# Mutations in a nanobody designed against a BlaI/MecI/CopY family regulator

The surface covered by the nanobody (VHH) lay on a BlaI/MecI/CopY family transcriptional regulator from Saprospirales. It spanned the target's N-terminal segment, parts of two helices, and the strands and loops between them.

Target sequence: MTDRKPTDAELEVLRILWEHGPSSVRFVNEALSKNREVVYTTTLKMMQVMTEKKGFLKRDTSDRTHLYEALLTQEQVQQNMFDRMLDSVFQGSPLKLVVQALGHENTSLEDLEAIKEIISQLEKEKQ

Starting nanobody: QVQLVESGGGLVQPGRSLRLSCAASGYTSRNQGKAWYRQAPGKQRELVASISVSGSTWYADSVKGRFTISRDNGKNTVYLQMNSLKPEDTAVYYCNVILYDYWGQGTQVTVSS

This is the structural model for those sequences.
Amino acid sequence: MTDRKPTDAELEVLRILWEHGPSSVRFVNEALSKNREVVYTTTLKMMQVMTEKKGFLKRDTSDRTHLYEALLTQEQVQQNMFDRMLDSVFQGSPLKLVVQALGHENTSLEDLEAIKEIISQLEKEKQ
Amino acid sequence: QVQLVESGGGLVQPGRSLRLSCAASGYTSRNQGKAWYRQAPGKQRELVASISVSGSTWYADSVKGRFTISRDNGKNTVYLQMNSLKPEDTAVYYCNVILYDYWGQGTQVTVSS
Repeated sequence: MTDRKPTDAELEVLRILWEHGPSSVRFVNEALSKNREVVYTTTLKMMQVMTEKKGFLKRDTSDRTHLYEALLTQEQVQQNMFDRMLDSVFQGSPLKLVVQALGHENTSLEDLEAIKEIISQLEKEKQ
Repeated sequence: QVQLVESGGGLVQPGRSLRLSCAASGYTSRNQGKAWYRQAPGKQRELVASISVSGSTWYADSVKGRFTISRDNGKNTVYLQMNSLKPEDTAVYYCNVILYDYWGQGTQVTVSS
């Protein structure tokens, strides 16, 4: 079975499409090129593969300028990345993942208080 | 845990129709796009059609106009209506949750006179 995870380059394309909506290859290539040199034909080929092989995008060919749209939402990709990390790094243990995330330097006291409230509500639902 | 069960395959004559079903279970499958792939003997698996969570669809050129992918959110089921079948459509058809390596067992479609 083929790995279905978006590559880093494919994620960049998805983020552009989530932000700007349906877009041409030229638009996406220009957006990618703001940070690094990206050849137009490389972007074209990648978006064709994402559409025709992977099912990540759809293409509207009703106009002379073909527009591509993401078939995936940001939430769906986030869920996929979470699932992969949970399985591969944290051995399927949500607890281990959460403990690691809570220890992150950027976790604020406000975040911790919000998380405590969520935990309290979940405990009541499990009574 | 995602489970996918395909059904509806069979042997049919050219020009006839079949409707494939994919019953999906598991929380992740309800919030993800679905796709139908097919694999003919000796060939690589190819994407046939896809459908997003919101119902937006895409089709391979070889099936556009003949096949229709749809979903029933209440039954967590995805369908592939295959009209005007050709011998070239002969393959094992697989249902897939997009982004995941979750596949059903496949259902055989054979189109021959």

All structures and binding outcomes came from computation, and none was measured. Residues are numbered sequentially along each chain, without an antibody numbering scheme. Each variant was made from the running best and compared with it.

## 1. N31M+I98W

According to the model, N31M+I98W likely diminished binding. The binder's Asn31 (CDR1) had formed a backbone hydrogen bond with target Gln76, while its Ile98 (CDR3) lay against target Gly55 and Phe56. The variant could not be placed reliably. Tryptophan may have been too bulky there, although the two effects were not separable.

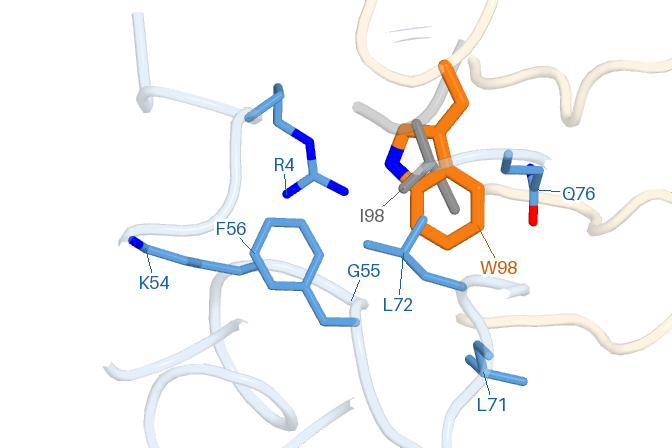
I98W near target Gly55 and Phe56, with the old side chain gray, the new one orange and target residues blue. The close-ups each come from a single predicted structure, whose polar contacts are dashed; some don't hold up in repeat predictions, and the text doesn't count them.

## 2. T28S+L99D

With T28S+L99D in the binder, predicted affinity fell sharply. Thr28 (CDR1) had only grazed target Asp83, but Leu99 (CDR3) had nestled among target Pro6, Phe56, Leu72, Val77 and Asn80. No dependable complex emerged. Placing a charge in that largely nonpolar pocket was the likelier cause.

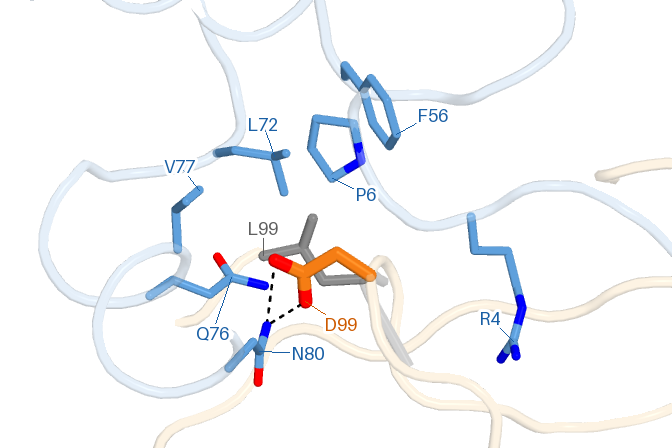
L99D among target Pro6, Phe56, Leu72, Val77 and Asn80.

## 3. G33L+T57A

Against the running best, G33L+T57A was predicted to bind more strongly. Gly33 (CDR1) had scarcely reached target Gln76, whereas leucine packed against target Leu71 and Leu72. Position 57 (CDR2) stayed at the margin of target Lys58. Nearby contacts shifted both ways, but the added hydrophobic contact plausibly explained the gain. Both mutations were carried forward.

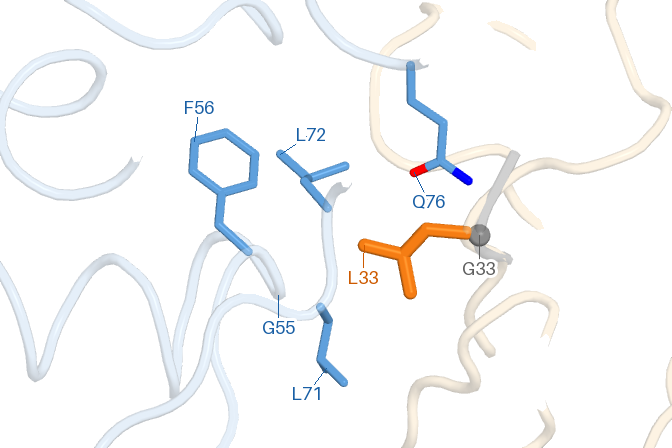
G33L beside target Leu71, Leu72 and Gln76.

## 4. W58K+I98W

With W58K+I98W, binding was expected to be far poorer. The binder's Trp58 (CDR2) had covered target Thr51, Glu52 and Lys58, and its Ile98 had touched target Phe56. No trustworthy binding mode was found. Losing the aromatic face, adding a positive charge near target Lys58 and crowding position 98 could each have contributed.

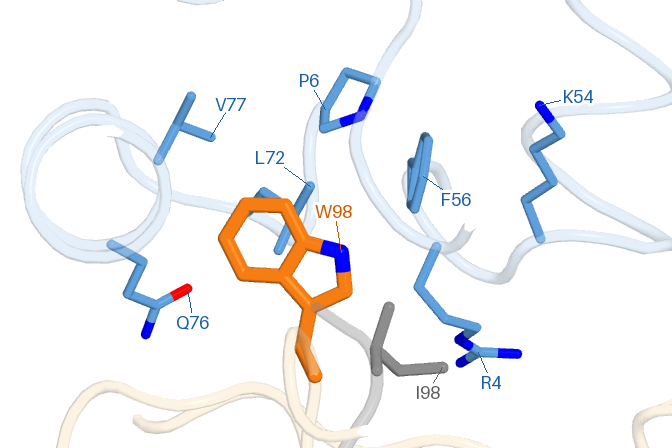
I98W near target Arg4, Lys54 and Phe56, with the variant laid onto the earlier design's pose.

## 5. N96Y+D101E

The computed outcome of N96Y+D101E was no real change in binding. In CDR3, Tyr96 replaced asparagine's hydrogen bond to target Arg4 with packing. Asp101 had rested on target Met1, whereas Glu101 lay against Arg4 and bonded to its backbone, but approached the like-charged target Asp3. Gains and losses may have cancelled, and neither mutation was kept.

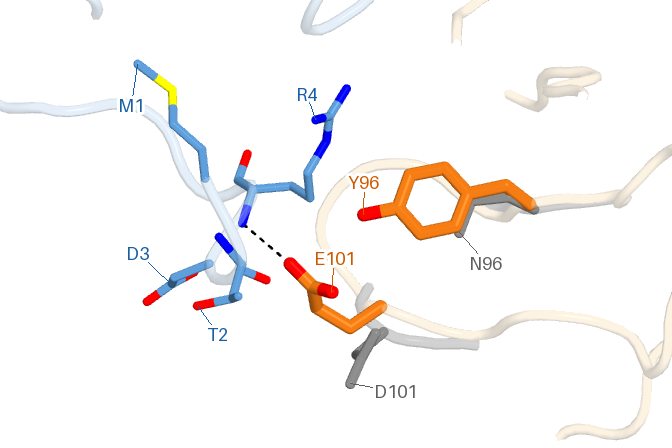
N96Y+D101E beside target Met1, Thr2, Asp3 and Arg4.

## 6. W58T+L99Q

W58T+L99Q made predicted binding much weaker. Threonine removed the binder's ring from target Thr51, Glu52 and Lys58, while glutamine put a polar amide where Leu99 had met target Pro6, Leu72 and Val77. The modelled arrangement was too uncertain to assign new contacts, and either loss of nonpolar surface might have been responsible.

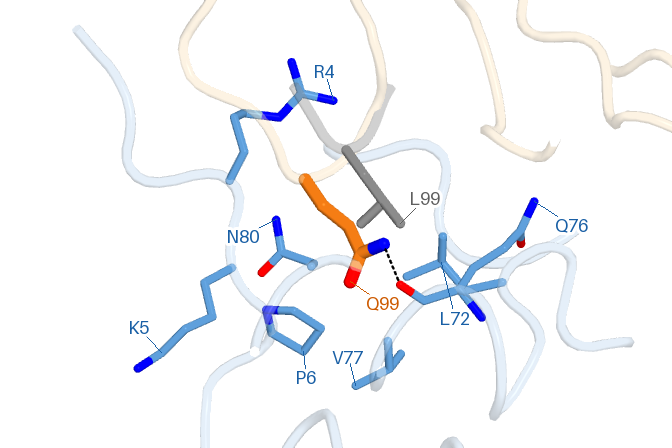
L99Q among target Pro6, Leu72, Val77 and Asn80.

## 7. S56K+A57E

The model indicated that S56K+A57E likely had no effect on binding. In CDR2, Ser56 had hydrogen-bonded to target Lys58, whereas Lys56 formed a salt bridge with target Glu69. The binder's Glu57 bonded to target Lys58 through the backbone, where alanine had made little contact. This exchange of polar contacts brought no apparent advantage and was not retained.

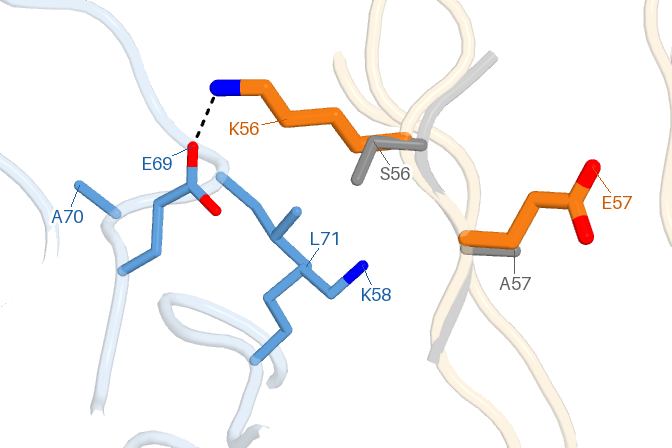
S56K+A57E near target Lys58, Glu69 and Leu71.

## 8. V53S

When V53S was introduced, predicted affinity held. Val53 (CDR2) had just brushed target Gln76, and serine formed a hydrogen bond with it. Such a bond may do little more than replace one with water. Valine stayed.

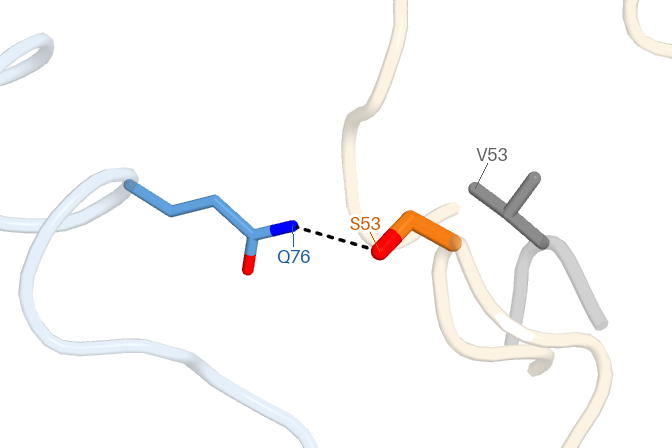
V53S beside target Gln76.

## 9. Q32N+L33W

Relative to the running best, Q32N+L33W was far weaker in the prediction. Gln32 (CDR1) had been peripheral to target Gln76, while Leu33 had sat against target Leu71 and Leu72. The variant had no credible placement. A space that suited leucine may have been too small for tryptophan, though Q32N was not excluded as a cause.

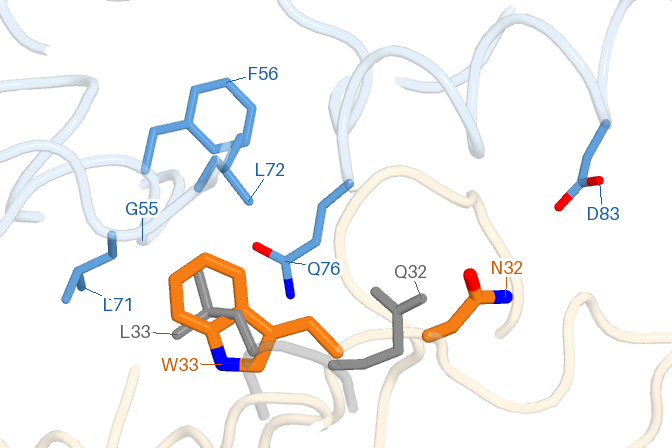
Q32N+L33W near target Leu71, Leu72 and Gln76.

## 10. L99I

With L99I, binding was expected to be comparable. Isoleucine preserved the packing against target Pro6, Leu72, Val77 and Asn80 and the backbone bond to Asn80, but lost the contacts with target Gln76 and Arg84. The pocket apparently accepted either aliphatic side chain of this size. Leucine was retained.

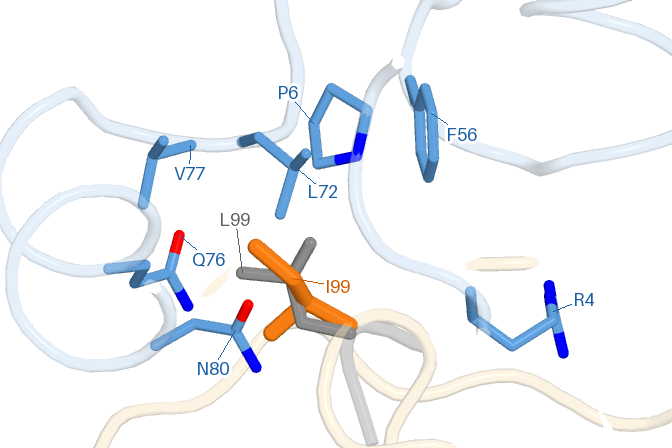
L99I among target Pro6, Leu72, Val77 and Asn80.

## 11. A57L+Y100W

A57L+Y100W resulted in a large predicted loss of binding. Leu57, like alanine, hardly reached target Lys58. Trp100 (CDR3) kept tyrosine's hydrogen bond to target Asp83, but its packing moved from target Asn80 and Asp83 to Gln76, Gln79 and Asn80. CDR1 traded contacts at target Gln76, and CDR2 lost its bond to target Lys58 and its packing on Thr51. The larger ring may have shifted the binder, although it was not tested alone.

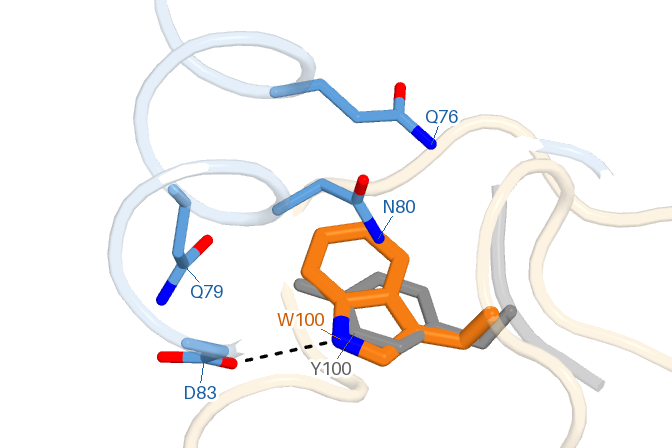
Y100W beside target Gln76, Gln79, Asn80 and Asp83.

## 12. T28R+W58Y

T28R+W58Y made modelled binding stronger. Where Thr28 had only skimmed target Asp83, arginine formed salt bridges with both Asp83 and Asp87. The binder's Tyr58 covered target Thr51, Glu52 and Lys58, as tryptophan had. Charge pairing was the more visible explanation, but neither mutation was isolated. Both entered the running best.

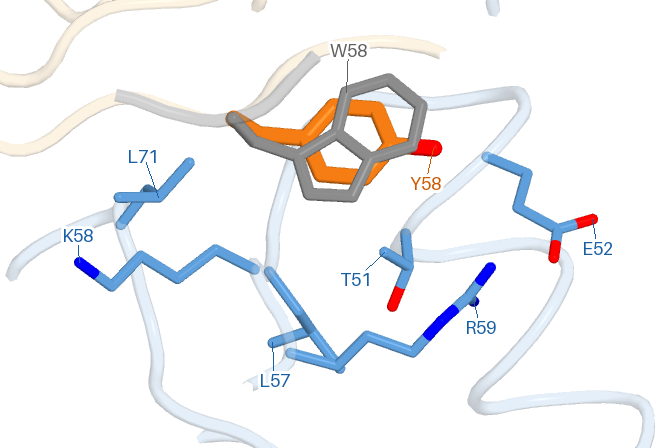
W58Y against target Thr51, Glu52 and Lys58.

## 13. S56Y

By the model's account, S56Y likely diminished binding greatly. The binder's serine had hydrogen-bonded to target Lys58, whereas tyrosine made only glancing contact with target Lys58, Glu69 and Leu71. The binder's Arg28 also lost its salt bridge to target Asp87. Unlike the flexible lysine tried earlier, the rigid ring apparently found no replacement polar partner.

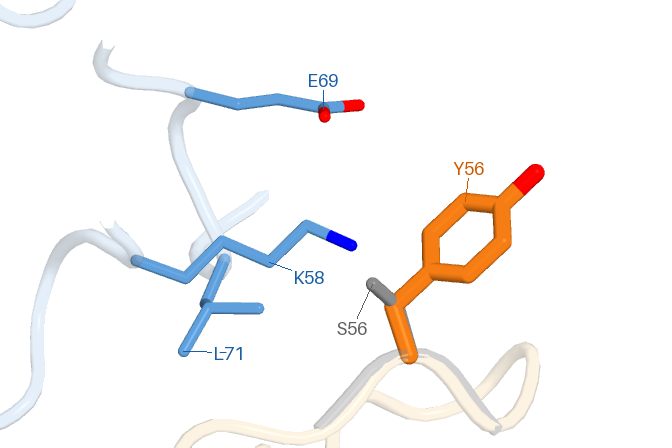
S56Y near target Lys58, Glu69 and Leu71, with the old binder laid onto the new pose.

## 14. Y100M

When Y100M was placed in the binder, computed affinity fell. Tyr100 had lain against target Asn80 and Asp83 and hydrogen-bonded to the latter. Methionine, lacking both ring and hydroxyl, made only faint contact with these residues and target Arg4. The lost packing and bond probably accounted for the decline.

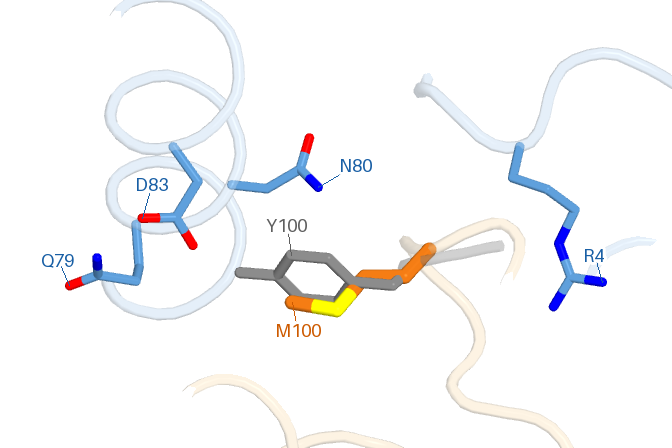
Y100M near target Arg4, Asn80 and Asp83.

## 15. S29T

Compared with the running best, S29T was predicted to be stronger. Neither residue at this CDR1 position contacted the target consistently, so direct contacts did not explain the result. The binder's Tyr27 gained a hydrogen bond to target Asp83, and its Ile98 regained target Gly55. Its Arg28 now lay along target Gln79, keeping the salt bridge to Asp83 but losing that to Asp87. Threonine may have altered the loop's shape, and it was carried forward.

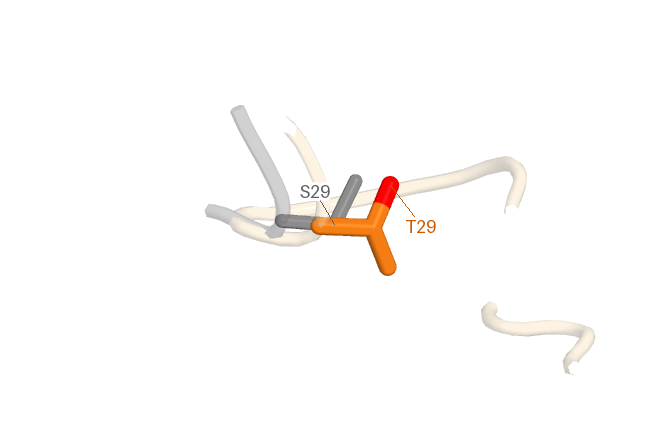
S29T, with no target residue close enough to be drawn.

## 16. R28V+S50K

With R28V+S50K, binding was projected to be much poorer. Valine could not reproduce Arg28's salt bridge to target Asp83. Lysine placed a long, charged side chain where Ser50 (CDR2) had only bordered target Gly55 and Leu71. No reliable complex was obtained, leaving both the lost charge pair and crowding as possible causes.

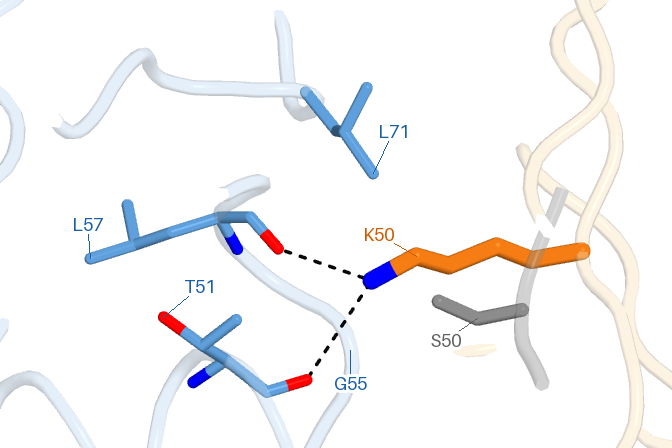
S50K near target Thr51, Gly55, Leu57 and Leu71.

## 17. N31I+Q32G

The predicted outcome of N31I+Q32G was a large loss of binding. Both CDR1 residues had by then been marginal to target Gln76. Ile31 reached target Glu75, while Gly32 remained peripheral. The binder's Arg28 regained target Asp87, but framework Tyr37 lost its bond to the backbone of target Lys53, and framework Leu47 left target Glu52. A more flexible loop may have changed how the binder sat.

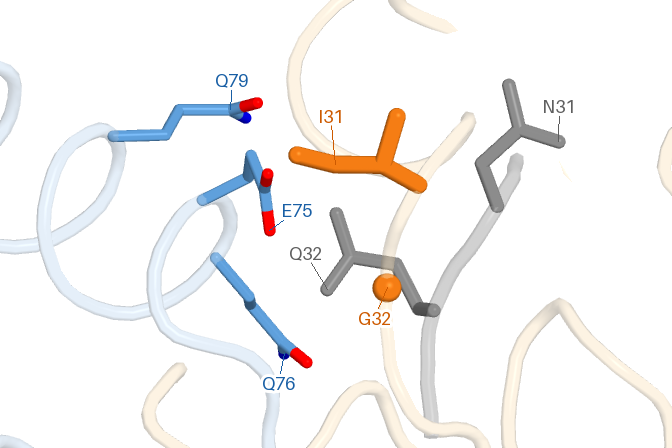
N31I+Q32G near target Glu75, Gln76 and Gln79.

## 18. L99F+D101E

L99F+D101E made predicted binding far weaker. Phe99 contacted the same pocket as leucine but lost the backbone bond to target Arg84. Asp101 had by then formed a salt bridge with target Arg4, which glutamate did not maintain. Framework Tyr37 and Leu47 also lost contact with target Arg4 and Glu52, respectively. D101E had been tolerated alongside N96Y in an earlier background, which suggested, without proving, that phenylalanine was too large.

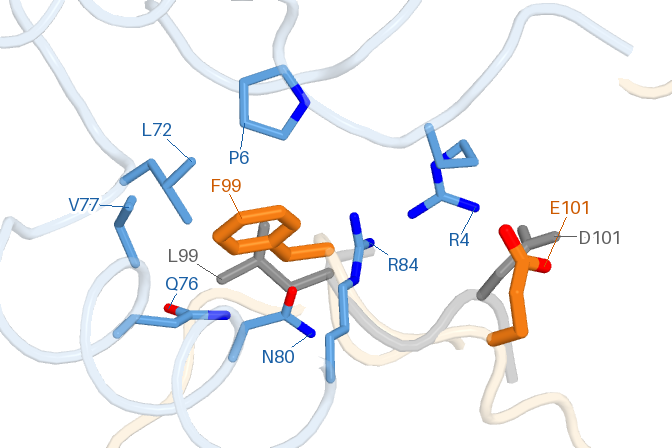
L99F+D101E near target Arg4, Pro6, Leu72, Val77 and Arg84.

## The best design and the target's preferences

The best design carried T28R+S29T+G33L+T57A+W58Y. It was predicted to bind far better than the starting nanobody, through a confidently modelled interface.

Best design: QVQLVESGGGLVQPGRSLRLSCAASGYRTRNQLKAWYRQAPGKQRELVASISVSGSAYYADSVKGRFTISRDNGKNTVYLQMNSLKPEDTAVYYCNVILYDYWGQGTQVTVSS

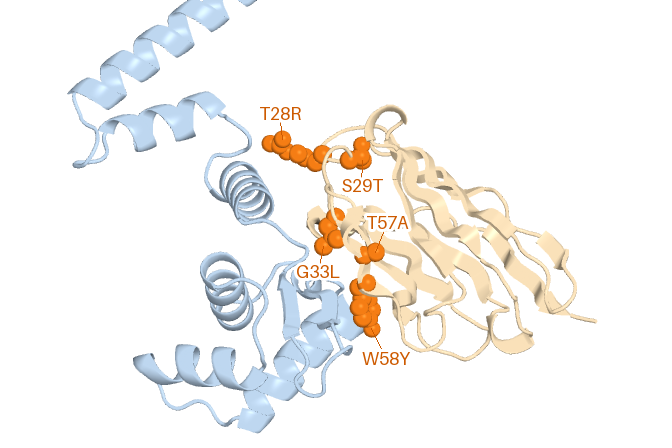
The whole final complex, with the target pale blue, the binder pale orange and the side chains that differ from the start as orange spheres.

The predictions favored a core of medium-sized aliphatic side chains on the binder: leucine or isoleucine at 99 in the pocket lined by target Pro6, Leu72 and Val77, Leu33 against target Leu71 and Leu72, and Ile98 against target Gly55 and Phe56. They also favored an aromatic ring at binder position 58, over target Thr51, Glu52 and Lys58.

Around this core, the preferred design matched the target's charged groups. The binder's Tyr27, Arg28 and Tyr100 converged on target Asp83, supported indirectly by Thr29. Its Tyr37 and Asp101 held target Arg4, and its Ser56 bonded to target Lys58.

The predictions disfavored tyrosine at binder position 56 and methionine at 100. On the less certain evidence of paired mutations, they also argued against tryptophan at 33, 98 or 100, polar residues or phenylalanine at 99, loss of the ring at 58, R28V+S50K and N31I+Q32G. Additional polar contacts at the rim did not by themselves ensure better predicted binding.